Scientist: What is the target?

Colleague: It is Asp3, an accessory Sec system protein from Streptococcus ratti, or possibly one domain of it. The site is a patch of strands and their neighbouring loops.

Scientist: The target sequence is: MYWKRVSNLNYLYGSSIHINGRKIRFYNELMPPSLLIQEWNSLSSYQSNQLQPDLPLLKKGSLYQISSYIQLVPEKSLYVRIEFFDRFSQLIDFKIFKEMTGQFRYPESAYSYRIQLVNAGCQSIEFDHLLLQSCS

The starting design, an 80-residue minibinder, is: DEIDRVVEAVIALAPDDAGKSERVRRWKREFREIIRDLKKSKSSRRFKVAVLYDYAEMLGQGASPEDLERVRRRIAELAQ

Backbone model:
């Protein structure tokens, strides 16, 4: 998962963004905690002009691993949140990865999911990608 | 301490009832564990505040808007 297209939301609270190839440097000291910095969706969305999903189809009941390739200032100032939804877009579960890495099982009842970067006090981010892998 | 009292206030947004889903009980355990780990690792106040807001949203789905807002205000005070 690479950084999605820059939006006006990324400039809220005086943020600045610098792009170097696929790497993103994000600076924001004033963003409140708990706000989303980035989001990847398993479903497409017309309202965001997204014609293809950001995330692959996952096998129900299977175990997956998230890994992050990111530099933070200060350390431990973001976390990953995953949300799972049923066919009626009802939230059926969620999981927080406080260390930006971890494992989750795709719920048997899940129809879709989204992965989010949550502000937990960051000043700057150097972001390359998140990696989502199956566990055998 | 102050954070522990706010944790209990967040948990109280979803009181134990007969027939409560195992998922809500698991969320409560995970919430306590995450906050405990963050305190032990001396994580920032802002990190803990972010997690408190997430669990307030999740555990407060069935709560009155007044109770949820009161808990949100207590969390905001911790960020100061």

Colleague: All structures and binding outcomes here come from computation, not measurement. Each mutant of the binder is compared with the working design, the best one so far.

Scientist: Binder L38, in helix 2, only grazes target K98. What does L38Y do?

Colleague: It underperforms in silico. The tyrosine reaches target K76 and K98, so the added contact does not explain the result.

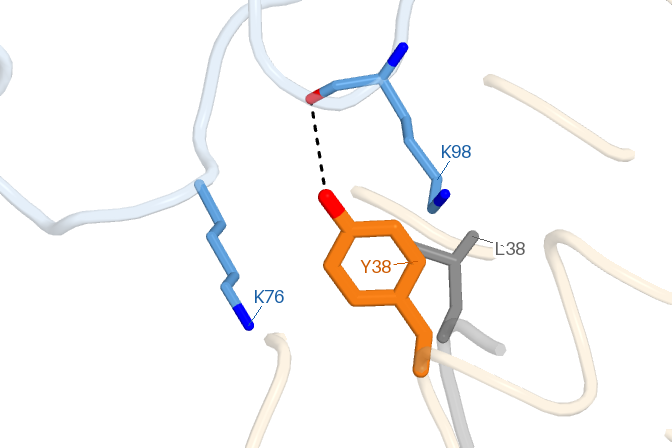
L38Y beside target K76 and K98, with the old side chain gray, the new one orange and target residues blue. Only one of the repeated predictions is pictured each time, with dashes for its possible hydrogen bonds; the discussion ignores those that don't recur across predictions.

Scientist: What about D37N, A50M and D54Y together? D37 forms a salt bridge with target K98. In helix 3, A50 nestles against target P33, S34, Y79 and A120, while D54 pairs with target R81 and hydrogen-bonds to Y79.

Colleague: Predicted binding is greatly reduced, and no reliable placement emerges. Losing the salt bridges or crowding the alanine's space could be responsible.

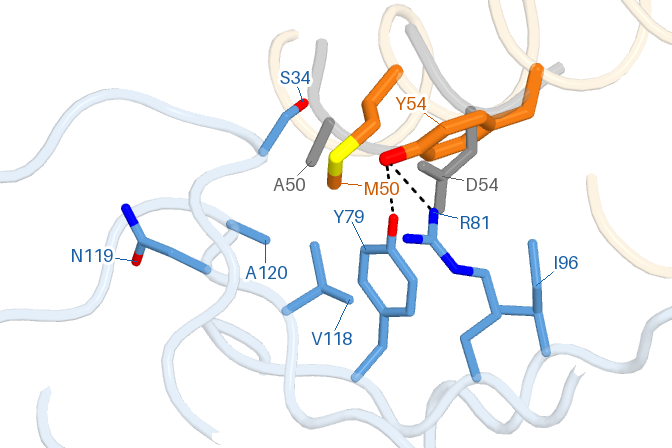
A50M and D54Y near target S34, Y79, R81 and A120.

Scientist: And D37K with L38I, both at positions facing target K98?

Colleague: That pair is far inferior by the score. Both still touch K98, the isoleucine faintly, but the salt bridge is gone. Lysine beside lysine probably brings repulsion.

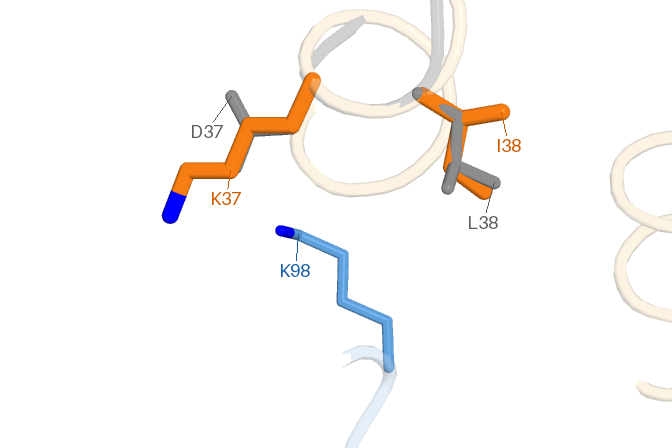
D37K and L38I with target K98.

Scientist: Suppose D37W alone replaces the partner of target K98.

Colleague: It is expected to hurt. Tryptophan lies against target K76, K98 and E99 and hydrogen-bonds to E99, which apparently does not repay the lost charge pairing.

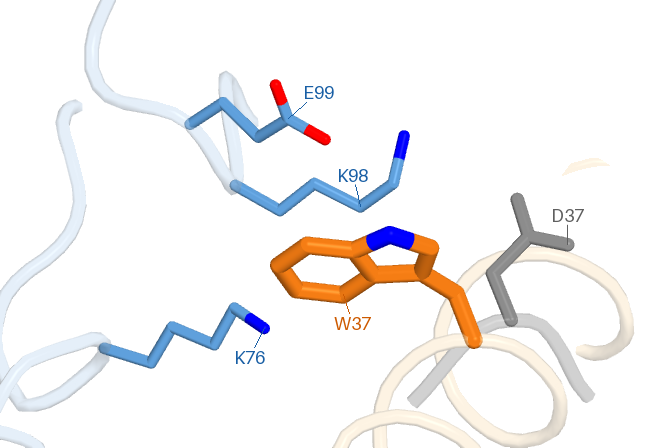
D37W with target K76, K98 and E99.

Scientist: Take R23Y, D37L and D54E. R23 hydrogen-bonds to the backbone of target I92, and the aspartates pair with target K98 and R81.

Colleague: The mutant underperforms badly in silico. Its binding position is uncertain, and with several polar anchors altered at once, none can be singled out.

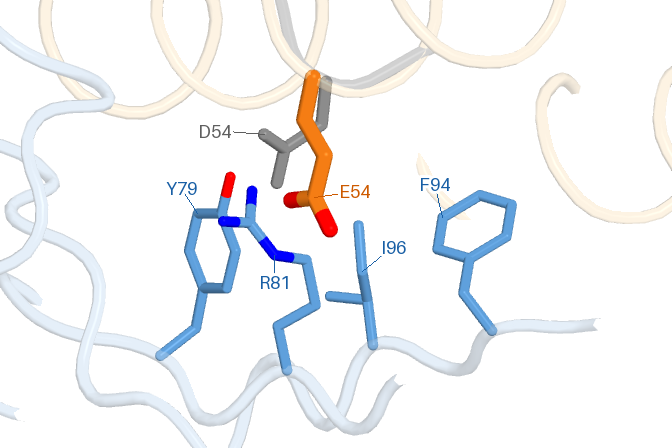
D54E laid onto the earlier design's pose, near target Y79, R81, F94 and I96.

Scientist: R46, in helix 3, touches target P33 and G121 and hydrogen-bonds to the backbone of M31. How does R46Q fare?

Colleague: Predicted binding is improved, and R46Q enters the working design. Glutamine keeps the P33 and G121 contacts but loses the hydrogen bond. The contacts don't explain the gain, though a shorter, neutral side chain may suit this spot.

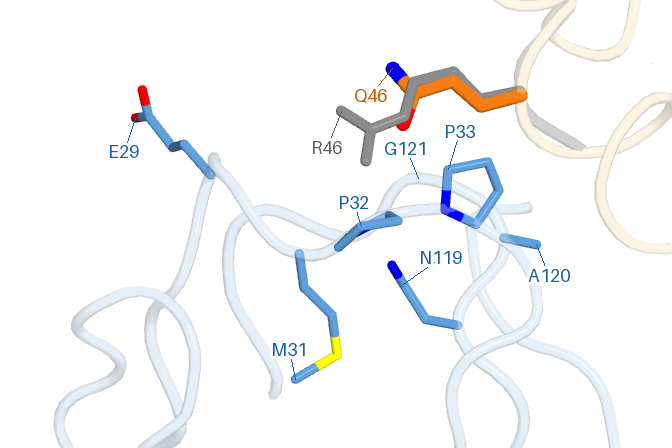
R46Q near target M31, P33 and G121.

Scientist: What of S43Y and Q61R, both in loops? S43 has no lasting contact, and Q61 just brushes target L91.

Colleague: The pair outperforms in silico, so both carry forward. Y43 rests on target K76 and K98, R61 leans on L91, and binder S41 gains a backbone hydrogen bond to K76. An aromatic ring plausibly suits the lysines' long hydrocarbon stems, but either replacement could be contributing.

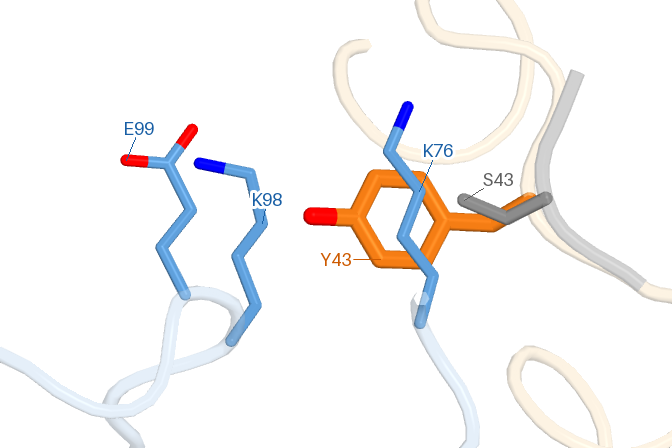
S43Y with target K76, K98 and E99.

Scientist: Now Y43Q, V51S and Y55W. Y43 covers those lysines, V51 touches target Y79, and Y55 meets target F94 and I96.

Colleague: They are expected to hurt a great deal, and the binder shifts. Q43 loses its hold, S51 hydrogen-bonds to target S34, and W55 keeps the same neighbours. Lost packing at 43 and 51 may contribute.

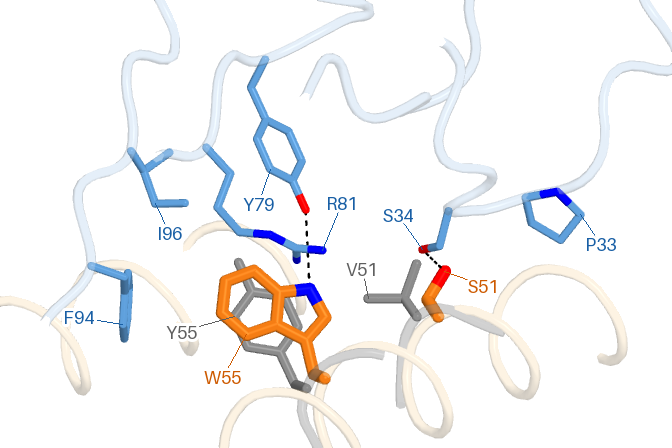
Y55W and V51S, with the old binder laid onto the new pose, near target S34, Y79, F94 and I96.

Scientist: Does R61P matter, given that R61 lies against target L91?

Colleague: Predicted binding is essentially unchanged, so R61 stays. Proline gives up the contact, which suggests Y43 supplied most of the earlier gain.

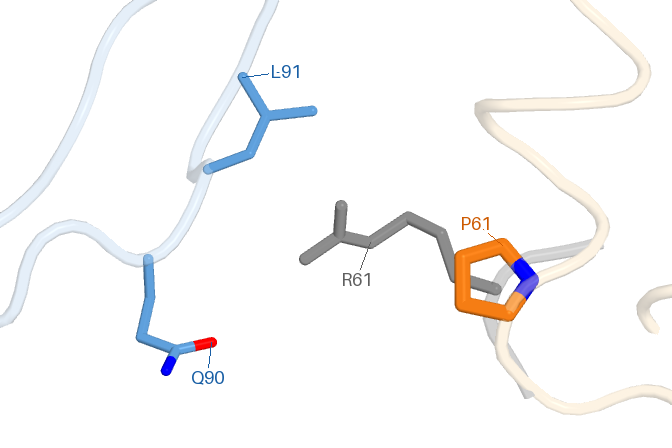
R61P near target Q90 and L91.

Scientist: Consider D37K, Y43Q and Q46L. D37 now only skims target K98, Y43 lies on K76 and K98, and Q46 touches P33 and G121.

Colleague: The result is much inferior by the score. K37 sits against K98, Q43 retains only K76, L46 retains only G121, and binder S41 loses its hydrogen bond. Repulsion and the missing ring are plausible causes.

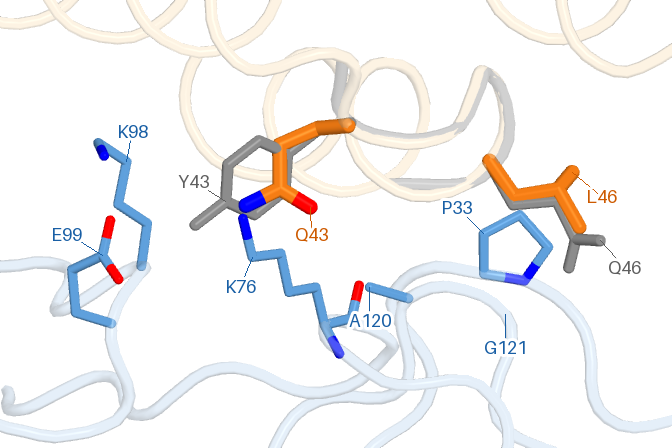
Q46L and Y43Q near target P33, K76, K98 and G121.

Scientist: And W27F with Y43K? W27 hydrogen-bonds to target D93 and touches F94, while Y43 spans the lysines.

Colleague: Predicted binding is sharply reduced. F27 touches D93 and F94 but cannot donate that hydrogen bond. K43 forms a salt bridge with target E99, yet puts positive charge beside K76. Either replacement might be costly.

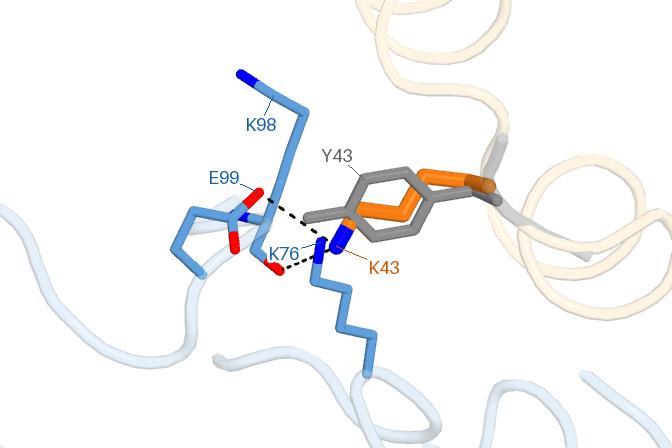
Y43K with target K76, K98 and E99.

Scientist: How about I34L, Y43D and V49I? I34 contacts target I96, Y43 the lysines, and V49 target P33.

Colleague: That mutant underperforms in silico. L34 moves to K98, I49 stays on P33, and D43 makes no stable contact. Opposite charge alone seems a poor substitute for the ring, though the other replacements cloud the comparison.

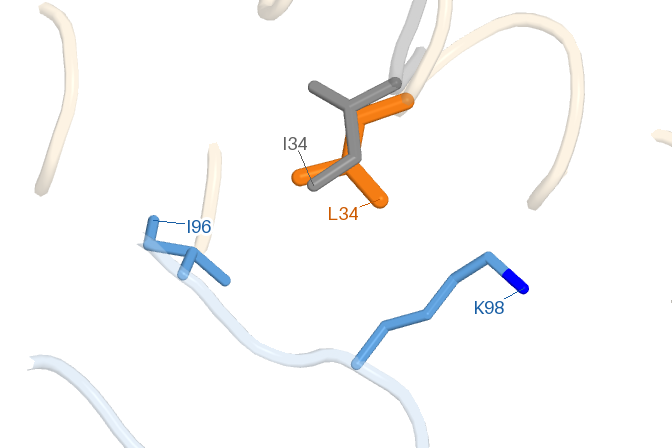
I34L with target I96 and K98.

Scientist: In the working design L38 rests against target K98. What happens with L38F?

Colleague: It is inferior by the score. Phenylalanine loses that contact, and binder S41 loses its bond to target K76. Since tyrosine also fares worse here, an aromatic ring may be too bulky.

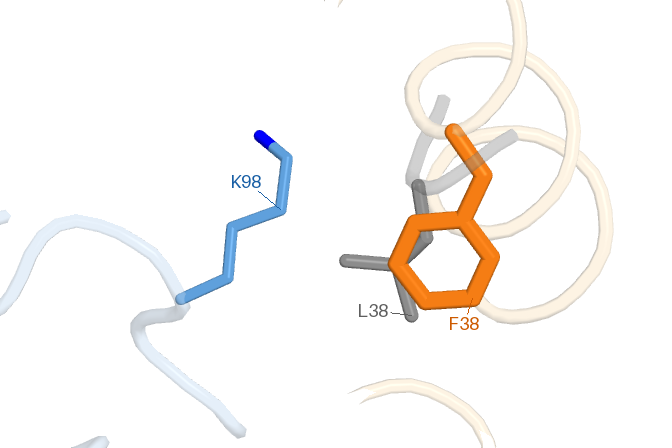
L38F near target K98.

Scientist: F47 sits among target K76, S77, Y79, K98 and A120, with a backbone hydrogen bond to A120. What does F47L do?

Colleague: It is expected to hurt severely. Leucine touches only Y79 and A120, and the backbone bond disappears. The ring likely fills a pocket that leucine cannot.

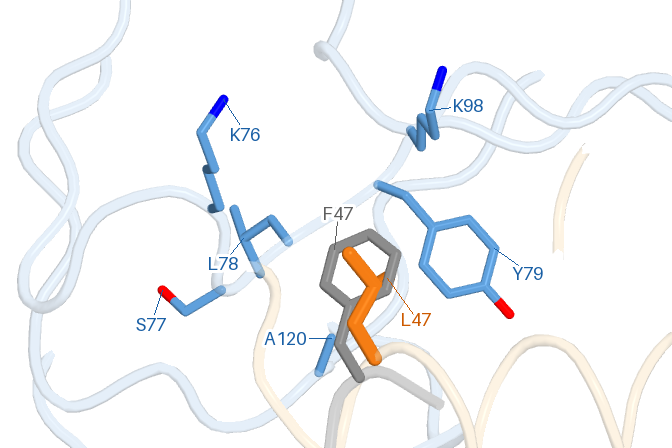
F47L among target K76, S77, L78, Y79, K98 and A120.

Scientist: What about Q46L and R61Q, where the present residues touch target P33 and G121, and L91, respectively?

Colleague: Predicted binding is about the same, and neither is kept. L46 holds only G121, and Q61 hardly reaches L91. Both positions look tolerant, which points to D37K or Y43Q as the trouble in the earlier mutant containing Q46L.

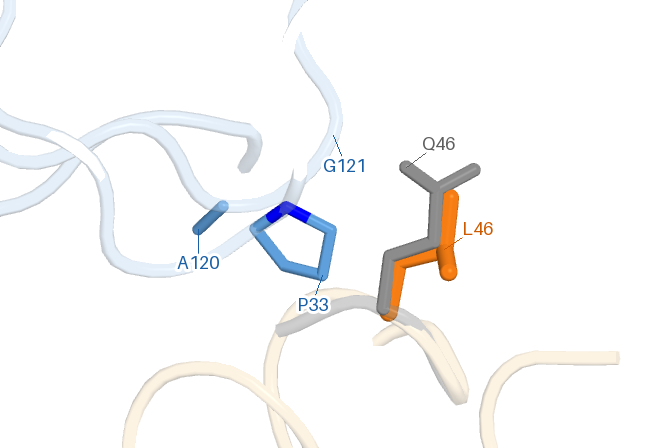
Q46L near target P33, A120 and G121.

Scientist: Then Y43E with F47R, replacing the ring on the target's lysines and the ring in the pocket by Y79?

Colleague: This underperforms by a wide margin in silico. The binder adopts a different pose, with neither new residue engaging the target. Charged side chains probably cannot reproduce the aromatic packing.

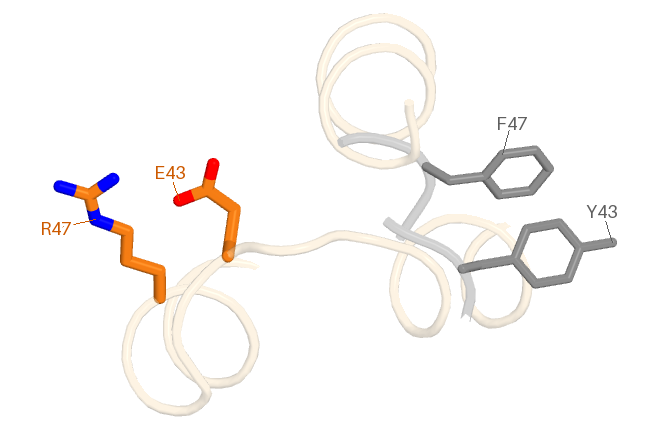
F47R and Y43E, with the old binder laid onto the new pose and no target residue close enough to draw.

Scientist: And S41E, D54W and M58F? The S41 backbone bonds to target K76. D54 pairs with target R81, hydrogen-bonds to Y79 and touches I96, and M58 meets target L91 and F94.

Colleague: The mutant is superior by the score and becomes the working design. E41 keeps the backbone bond and adds a salt bridge to K98, despite the like charge of target E99 nearby. W54 spreads across target R81, E83, L91, F94 and I96, while F58 stays on L91 and F94. Wider hydrophobic coverage may outweigh the lost R81 salt bridge, but no replacement earns the credit alone.

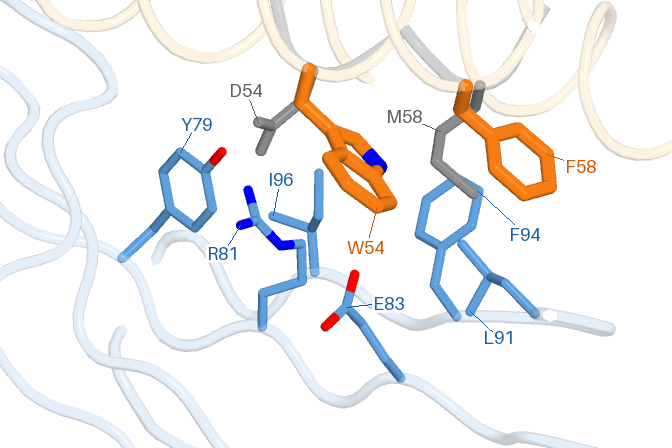
D54W and M58F near target R81, E83, L91, F94 and I96.

Scientist: Which design is best overall?

Colleague: That last one, carrying S41E, S43Y, R46Q, D54W, M58F and Q61R. It far outperforms the start in silico, with a confidently modelled interface.

Its sequence is: DEIDRVVEAVIALAPDDAGKSERVRRWKREFREIIRDLKKEKYSRQFKVAVLYWYAEFLGRGASPEDLERVRRRIAELAQ

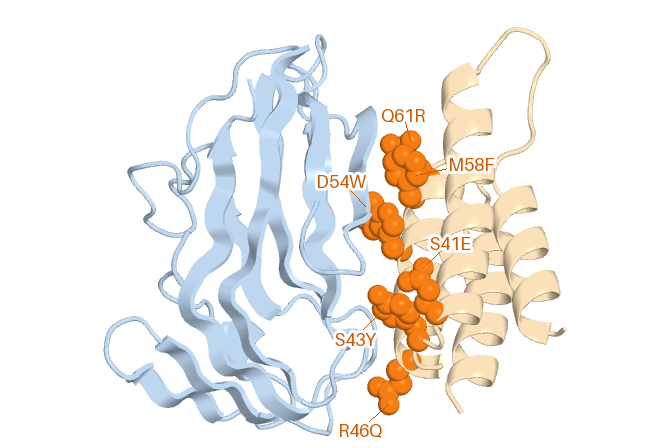
The final complex, target pale blue and binder pale orange, with side chains that differ from the start as orange spheres.

Scientist: So what does this target want from a binder?

Colleague: The predictions favor aromatic packing edged with polar contacts. Phenylalanine at binder 47 has the clearest support, in the pocket by target Y79 and A120. Tyrosine at 43 appears to suit target K76 and K98. Tryptophan at 54 and phenylalanine at 58 cover the patch around target L91 and F94, and glutamate at 41 pairs with K98, though these are supported only as a group.

The best design also keeps a small alanine at 50, and R23, R26 and W27 for polar bonds to target I92 and D93, none tested alone. Glutamine is favored over arginine at 46, and 61 seems permissive. The predictions argue against rings at 38, losing the rings at 43 or 47, tryptophan at 37 and, less certainly, lysines facing the target's own.